User: The target is thioredoxin from unclassified Cyanobacteriota.

Target sequence: MSQVIHVDESNFPSVVVESDIPVVLDFYAPWCGPCRRLAPELDKLAVEFAGSVKIVKVNVDENSKLADAYQVRGLPTILFMKDGEVVDQHAGLLSLAQLRSYVLRLQ

Starting minibinder: MSARERLERLVEEARRRRRRYPFALINPIVGSDLYYAFLKTFLYAQFVLRDPDASDEEYERADRELRAITREVQDAVEAAQ

Backbone model:
């Protein structure tokens, strides 16, 4: 069972902005090859940090207001968030080791 | 007080408002379009504050836009009370 949370414009604020724990936010699209490679690494990250970090995905094809608000320009775009605010970001694929390093700096 | 310092204070006030009015409470009052317009403007103001190259003109524009959208949100909240 996936620990990764999929959101849309109706629940993004309550899940992400108002989260009591840090969030890793992945902007993706189904047609994006690197996004598909990232997905299993995010699944592993979600299991490893269950309860201490939320791993959240937004499909940009279905959530243009969100992509626009966060000025997403390339895919994947990964935001590392604390207290509803972006503290770090990365455009492009990341390894699990790199993802882990970003998450540990959130804590 | 500098343009940057004024914007910093306005952004901090917006953070406090967001904590006070969670989405479930505010969204029925302001609607999704106004909520996301506020979020976009708020994020832009934060971007400007983090930009080492931002000019006083950019600080002042972000300040004006965030004040304007904050006033819209507050007007909607007051009308609902």
């Amino acid at each position: 069972m996936s620990q990764v949370i999929h959101v849309d414009e109706s629940n993004f604020p309550s899940v992400v902005v108002e989260s009591d724990i840090p969030v890793v936010l992945d902007f993706y699209a189904p047609w994006c090859g690197p996004c598909r490679r990232l997905a299993p690494e995010l699944d592993k990250l979600a299991v490893e940090f269950a309860g201490s970090v939320k791993i959240v995905k937004v499909n940009v094809d279905e959530n243009s207001k969100l992509a626009d608000a966060y000025q997403v320009r390339g895919l994947p775009t990964i935001l590392f968030m604390k207290d509803g605010e972006v503290v770090d970001q990365h455009a492009g694929l990341l390894s699990l080791a790199q993802l882990r390093s970003y998450v540990l700096r959130l804590q | 007080m500098s343009a940057r310092e004024r914007l910093e204070r306005l952004v901090e006030e917006a953070r406090r408002r967001r904590r006070r009015y969670p989405f479930a409470l505010i969204n029925p009052i302001v609607g999704s379009d106004l909520y996301y317009a506020f979020l976009k403007t708020f994020l832009y103001a934060q971007f400007v504050l983090r930009d080492p190259d931002a000019s006083d003109e950019e600080y002042e524009r972000a300040d004006r836009e965030l004040r304007a959208i904050t006033r819209e949100v507050q007007d909607a909240v007051e009308a609902a009370q």

Advisor: All structures and outcomes here are computed predictions, with no experimental confirmation.

User: The first mutant combines N27F, R50K and S55T. The binder's R50, in helix 3, hydrogen-bonds to the backbone of target V86, while N27 in helix 2 and S55 in a loop have no stable contacts. Tell me plainly, does this help or harm binding?

Advisor: It is predicted to help, and becomes the current lead. F27 rests against target S10 and P13, while K50 only grazes V86. Elsewhere, binder S32 hydrogen-bonds to target K65 and binder Y36 reaches F12, but Q46 loses its hydrogen bond to target E85. The new ring plausibly helps by covering more surface, though no substitution is isolated.

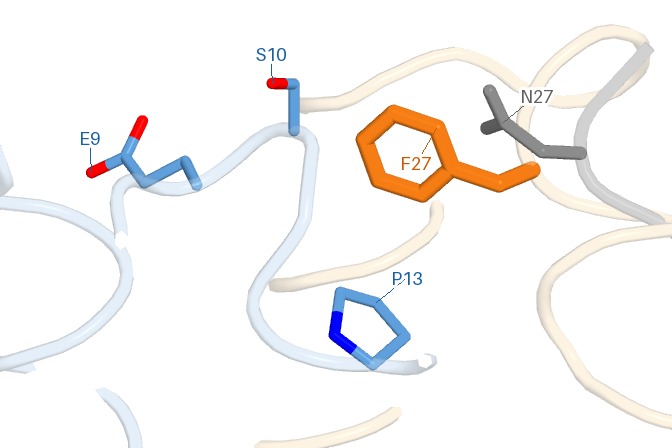
N27F beside target E9, S10 and P13, with the old side chain gray, the new one orange and target residues blue. Only one of the repeated predictions is pictured each time, with dashes for its possible hydrogen bonds; a bond that most other predictions lack is treated as absent in the text.

User: Binder F42, in helix 3, just brushes target E85. Is F42K beneficial, detrimental or neutral?

Advisor: Strongly detrimental in the prediction, with no reliable placement on the target. So faint a contact doesn't explain that; the ring may support the binder's own fold.

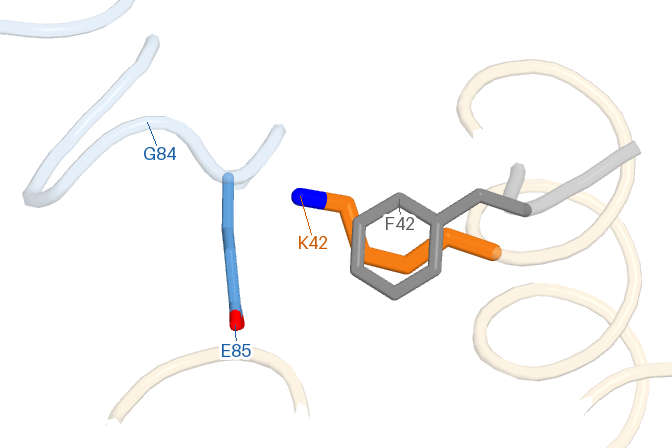
F42K with target G84 and E85.

User: Next come F23Q in helix 2, with L43Y and Q46H in helix 3. F23's backbone hydrogen-bonds to target E18, L43 lies against target A69 and Y70, and Q46 grazes target E85. Does this weaken or strengthen the association?

Advisor: It greatly weakens the predicted association, leaving the bound arrangement uncertain. Tyrosine may be too bulky at position 43, though either other substitution could contribute.

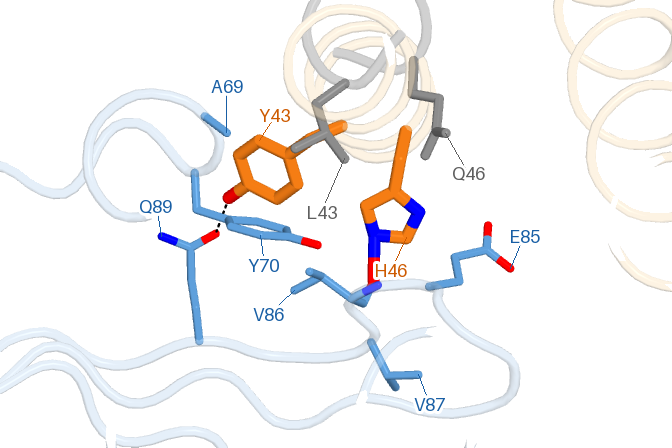
L43Y and Q46H with target A69, Y70, E85, V86, V87 and Q89.

User: Consider F27T, Y36N and K40V. F27 covers target S10 and P13. In helix 3, Y36 hydrogen-bonds to target E9's backbone and nestles among E9, F12, K65 and L66, while K40 lies across target D68 and A69, forming a salt bridge with D68. Can I order this without losing binding?

Advisor: No, predicted binding drops sharply, and no dependable complex emerges. Removing two aromatic rings and a positive charge probably sacrifices both packing and charge pairing.

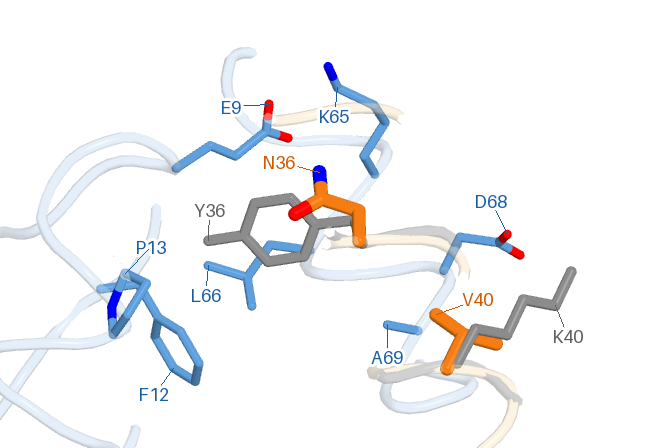
Y36N and K40V overlaid on the earlier design's pose, with target E9, F12, P13, K65, L66, D68 and A69.

User: Binder R18, in helix 1, touches target V17 and forms a salt bridge with E85. Binder D33, in helix 3, forms one with target K65. Do R18Y and D33Y together help or harm?

Advisor: They harm predicted binding. Neither tyrosine holds a lasting contact, and binder S32 loses its hydrogen bond to target K65. Neutral rings seem poor replacements for side chains that complement the target's charges.

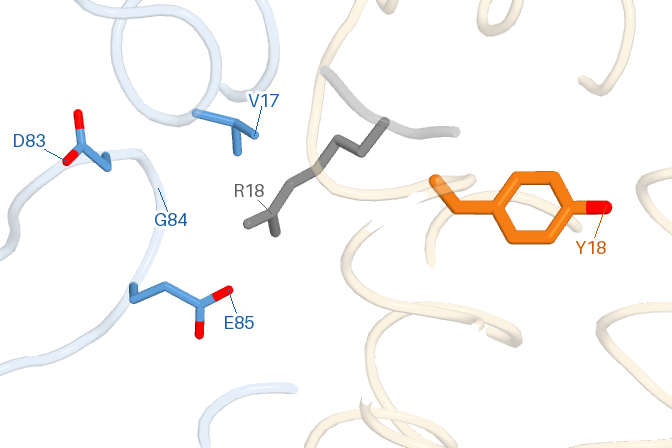
R18Y with target V17, D83, G84 and E85.

User: K40P replaces the helix 3 lysine that pairs with target D68 and touches A69. Choose one label: beneficial, detrimental or neutral.

Advisor: Detrimental, by a large predicted margin. P40 still touches target A69, but the salt bridge disappears. Binder S32, Y36 and L39 also lose contact with target K65, F12 and Y70, respectively. Proline lacks a backbone amide hydrogen and may distort the helix, so the cost could extend beyond the missing charge.

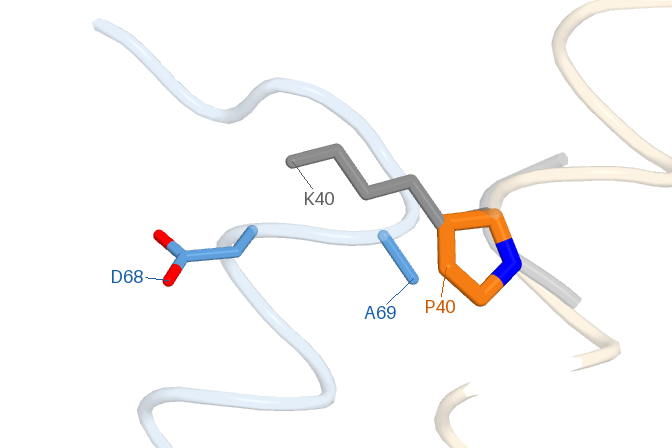
K40P with target D68 and A69.

User: Now R15K, D33S and Q46H. R15, in helix 1, lies along target E85 in a salt bridge, D33 pairs with target K65, and Q46 skims E85. Is the association weaker or stronger?

Advisor: Much weaker, as modelled. K15 keeps the salt bridge without the packing, S33 hydrogen-bonds to target K65 while binder S32 stops doing so, and H46 makes no stable contact. Several modest losses may add up, including that of arginine's broad, flat end group.

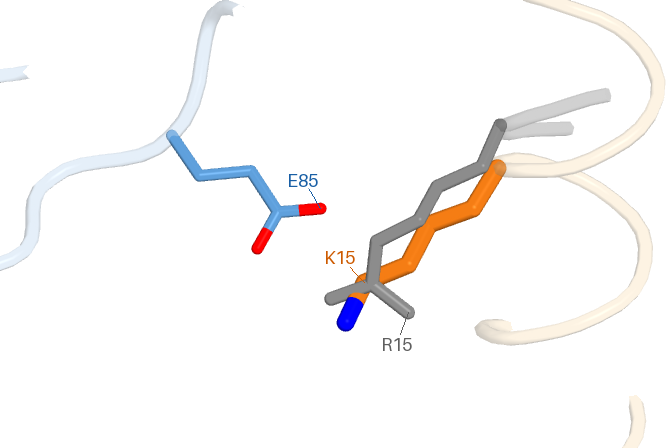
R15K with target E85.

User: D33S and Y36L change the aspartate paired with target K65 and the tyrosine among target E9, F12, K65 and L66. Can I order them without worrying about binding?

Advisor: No, binding is expected to fall steeply, and the binder's position becomes uncertain. Leucine cannot reproduce tyrosine's reach or its hydrogen bond to target E9. That may matter, but D33S also appears in the previous mutant and could share responsibility.

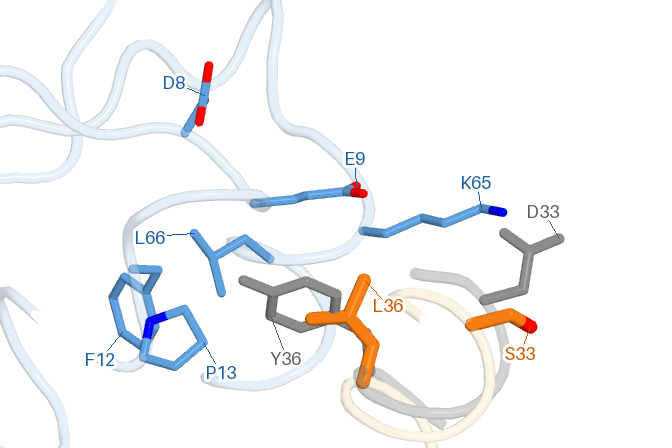
Y36L and D33S with target D8, E9, F12, P13, K65 and L66.

User: Take F27L, D33E and L43Q. F27 meets target S10 and P13, D33 pairs with target K65, and L43 meets target A69 and Y70. Plainly, do they help or harm?

Advisor: They harm computed binding. L27 keeps both partners, but E33 only grazes K65, and Q43 retains just Y70. Binder Q46 gains packing against target E85, while binder R18, S32 and Y36 lose contacts with target V17, K65 and F12, respectively. Glutamate's extra length may misplace the charge, and glutamine may suit the nonpolar patch poorly.

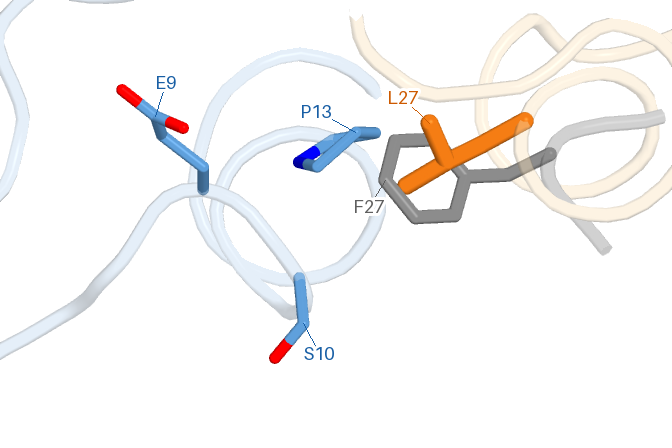
F27L with target E9, S10 and P13.

User: What about A24S, L39F and F42W? A24, in helix 2, brushes target E18. In helix 3, L39 sits against target A69 and Y70, and F42 skims target E85. Beneficial, detrimental or neutral?

Advisor: Heavily detrimental to predicted binding. S24 and W42 have no lasting contacts, while F39 reaches target F12, V17 and Y70. Binder R18 loses its salt bridge to target E85, and binder F27 and Y36 leave target P13 and F12, respectively. The larger rings may push neighbouring side chains out of place.

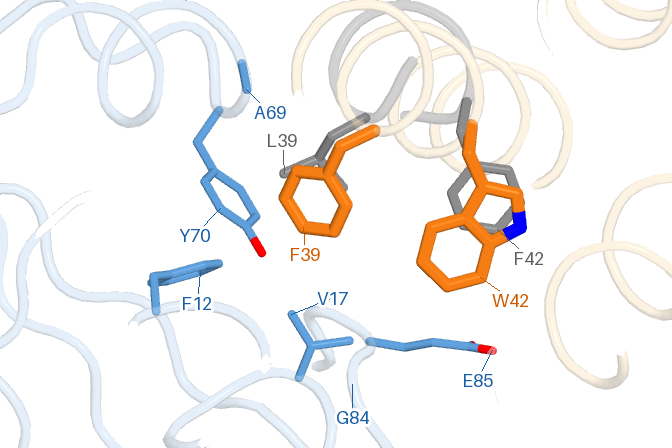
L39F and F42W with target F12, V17, A69, Y70, G84 and E85.

User: Next are R19Y, L39Q and K40G. R19, in helix 1, has no regular partner, L39 touches target A69 and Y70, and K40 engages target D68 and A69. Does this weaken or strengthen the association?

Advisor: It weakens it severely in the prediction, which yields no trustworthy pose. Plausible causes are a polar group on a nonpolar patch, a missing salt bridge, and glycine loosening helix 3.

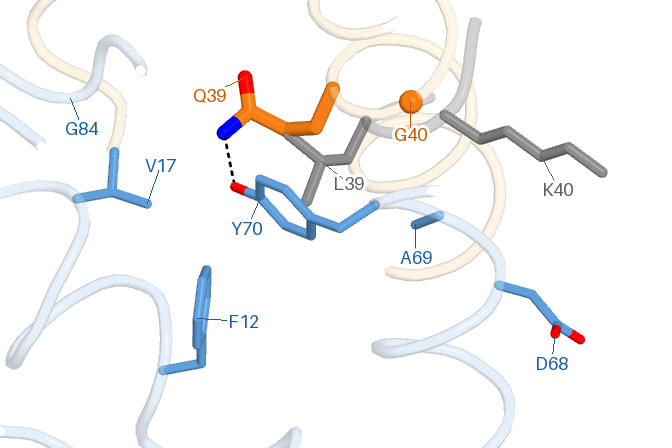
L39Q and K40G with target F12, V17, D68, A69, Y70 and G84.

User: L43V shortens the helix 3 side chain lying against target A69 and Y70. Can I order it without losing binding?

Advisor: Yes, binding is predicted to improve, and this becomes the current lead. V43 touches only Y70, and binder Y36 leaves target F12. However, binder Q46 now settles against target E85, and binder F47 against target Q71 and V86. A smaller nonpolar residue probably lets this end of the helix sit closer.

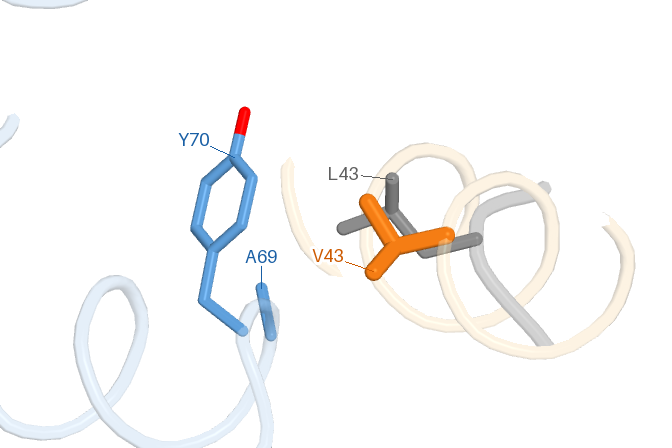
L43V with target A69 and Y70.

User: Binder K50 now hydrogen-bonds to target V86's backbone, while binder Y59, in helix 4, has no stable target contact. Do K50R and Y59R help or harm?

Advisor: They greatly harm predicted binding, leaving no reliable bound structure. The starting design accommodates R50, so Y59R may be disturbing the binder's fold, but the contacts don't settle this.

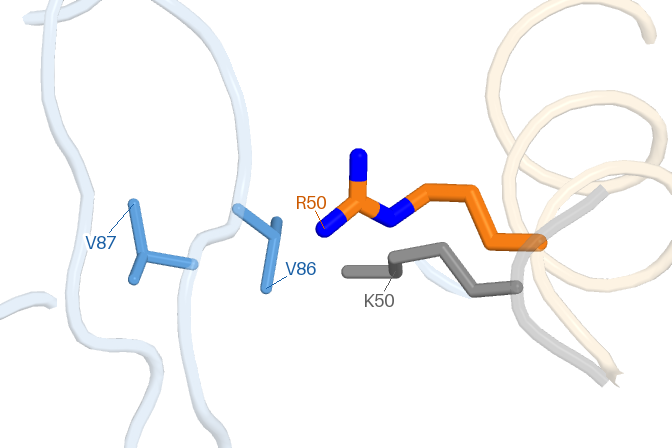
K50R overlaid on the earlier design's pose, with target V86 and V87.

User: Consider L25I and Q46A. L25, in helix 2, has no consistent partner, and Q46 rests against target E85. Which label fits: beneficial, detrimental or neutral?

Advisor: Detrimental, as computed. Neither new residue holds a target contact, although binder F42 now leans on target E85. Alanine may be too short to replace glutamine's packing, and isoleucine could alter helix 2.

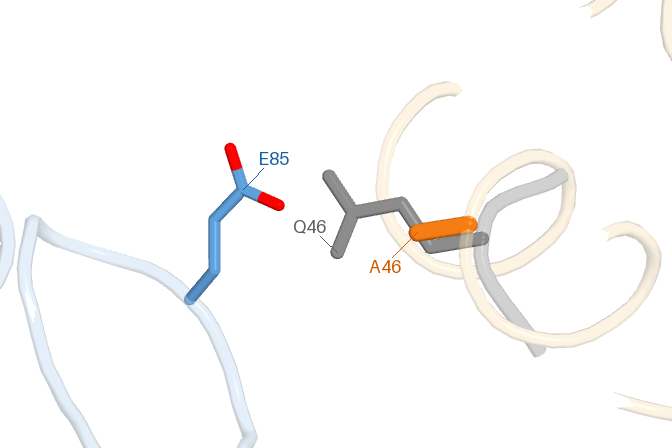
Q46A with target E85.

User: Y35F and Y44N are both in helix 3. Y35 lies against target P13, and Y44 grazes target Q71. Do they weaken or strengthen the association?

Advisor: They strengthen the modelled association, and both enter the current lead. F35 keeps the P13 contact without a hydroxyl, and N44 hydrogen-bonds to Q71. Binder A24 settles onto target P13 and S14, although binder R18 loses its salt bridge to target E85. A compact amide may suit Q71 better than a large ring, but either substitution could drive the gain.

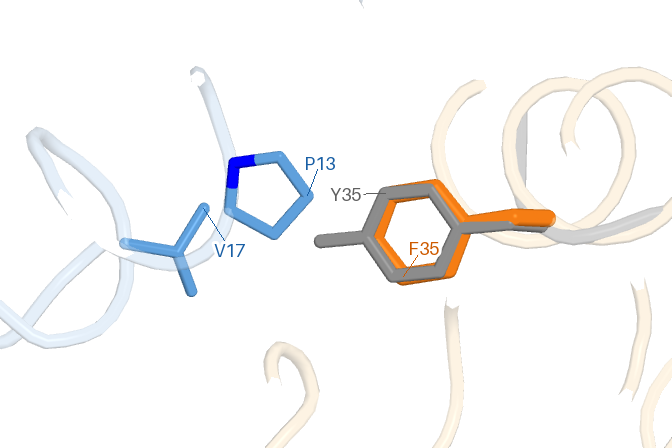
Y35F with target P13 and V17.

User: Binder P22, in a loop, rests against target E18. Can I order P22N without worrying about binding?

Advisor: No, binding is expected to drop. N22 still touches E18, so the contacts offer no explanation. Proline's rigidity may help shape the loop.

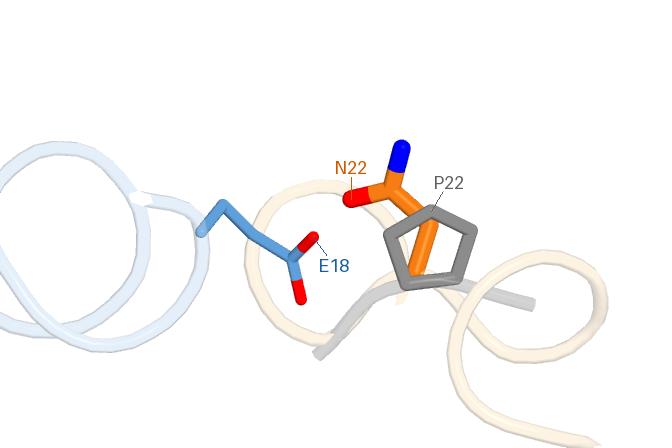
P22N with target E18.

User: Take R18K, Q46L and F47Q. R18 now hydrogen-bonds to the backbones of target V17 and D83, lies against V17 and forms a salt bridge with target E18. In helix 3, Q46 touches target E85, and F47 covers target Q71 and V86. Help or harm?

Advisor: Harm, according to the prediction. K18 only skims arginine's partners, L46 retains E85, and Q47 trades the ring's packing for a hydrogen bond to Q71. Binder N44 loses its own bond to Q71, and binder A24 leaves target P13, though binder Y36 regains target F12. Lysine probably cannot match arginine's hydrogen-bond network, and the missing ring may add to the cost.

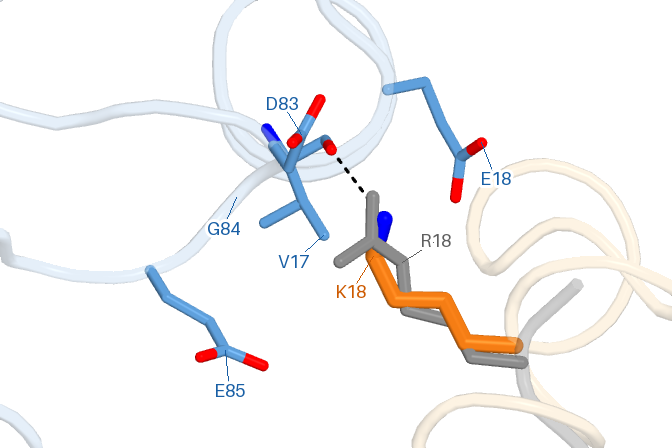
R18K with target V17, E18, D83, G84 and E85.

User: Which design is best overall?

Advisor: The one carrying N27F, Y35F, L43V, Y44N, R50K and S55T. Its interface is confidently modelled, and its predicted binding is far better than the starting design's.

Final sequence: MSARERLERLVEEARRRRRRYPFALIFPIVGSDLFYAFLKTFVNAQFVLKDPDATDEEYERADRELRAITREVQDAVEAAQ

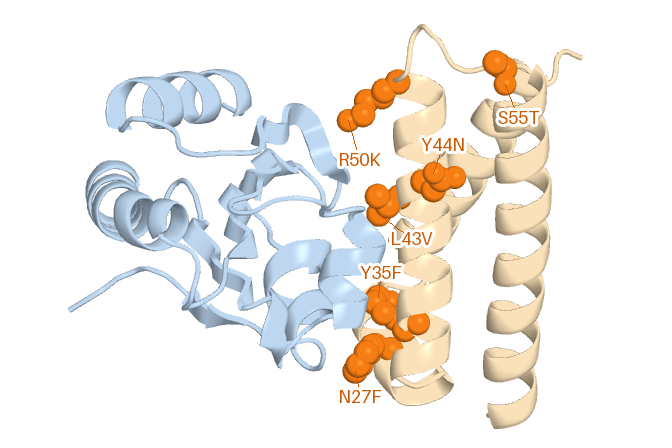
The whole final complex, with the target pale blue, the binder pale orange and side chains that differ from the start as orange spheres.

User: What does this target want from a binder?

Advisor: The predictions favor closely fitted nonpolar packing: binder F27 and F35 on target P13, L39 and a small V43 on target Y70, and F47 on target Q71 and V86. Tyrosine at binder position 36 supplies both packing and a hydrogen bond to target E9's backbone.

They also favor complementary charges, with binder R15, R18, D33 and K40 facing target E85, E18, K65 and D68, respectively. Binder S32, N44 and K50 add hydrogen bonds to target K65, Q71 and V86, and binder Q46 rests on target E85.

They disfavor proline at binder position 40, lysine at 42 and asparagine at 22. Less certainly, since these substitutions come in combinations, they disfavor bulky or polar residues at 39 and 43, replacing Y36, and same-charge swaps at 15, 18 and 33.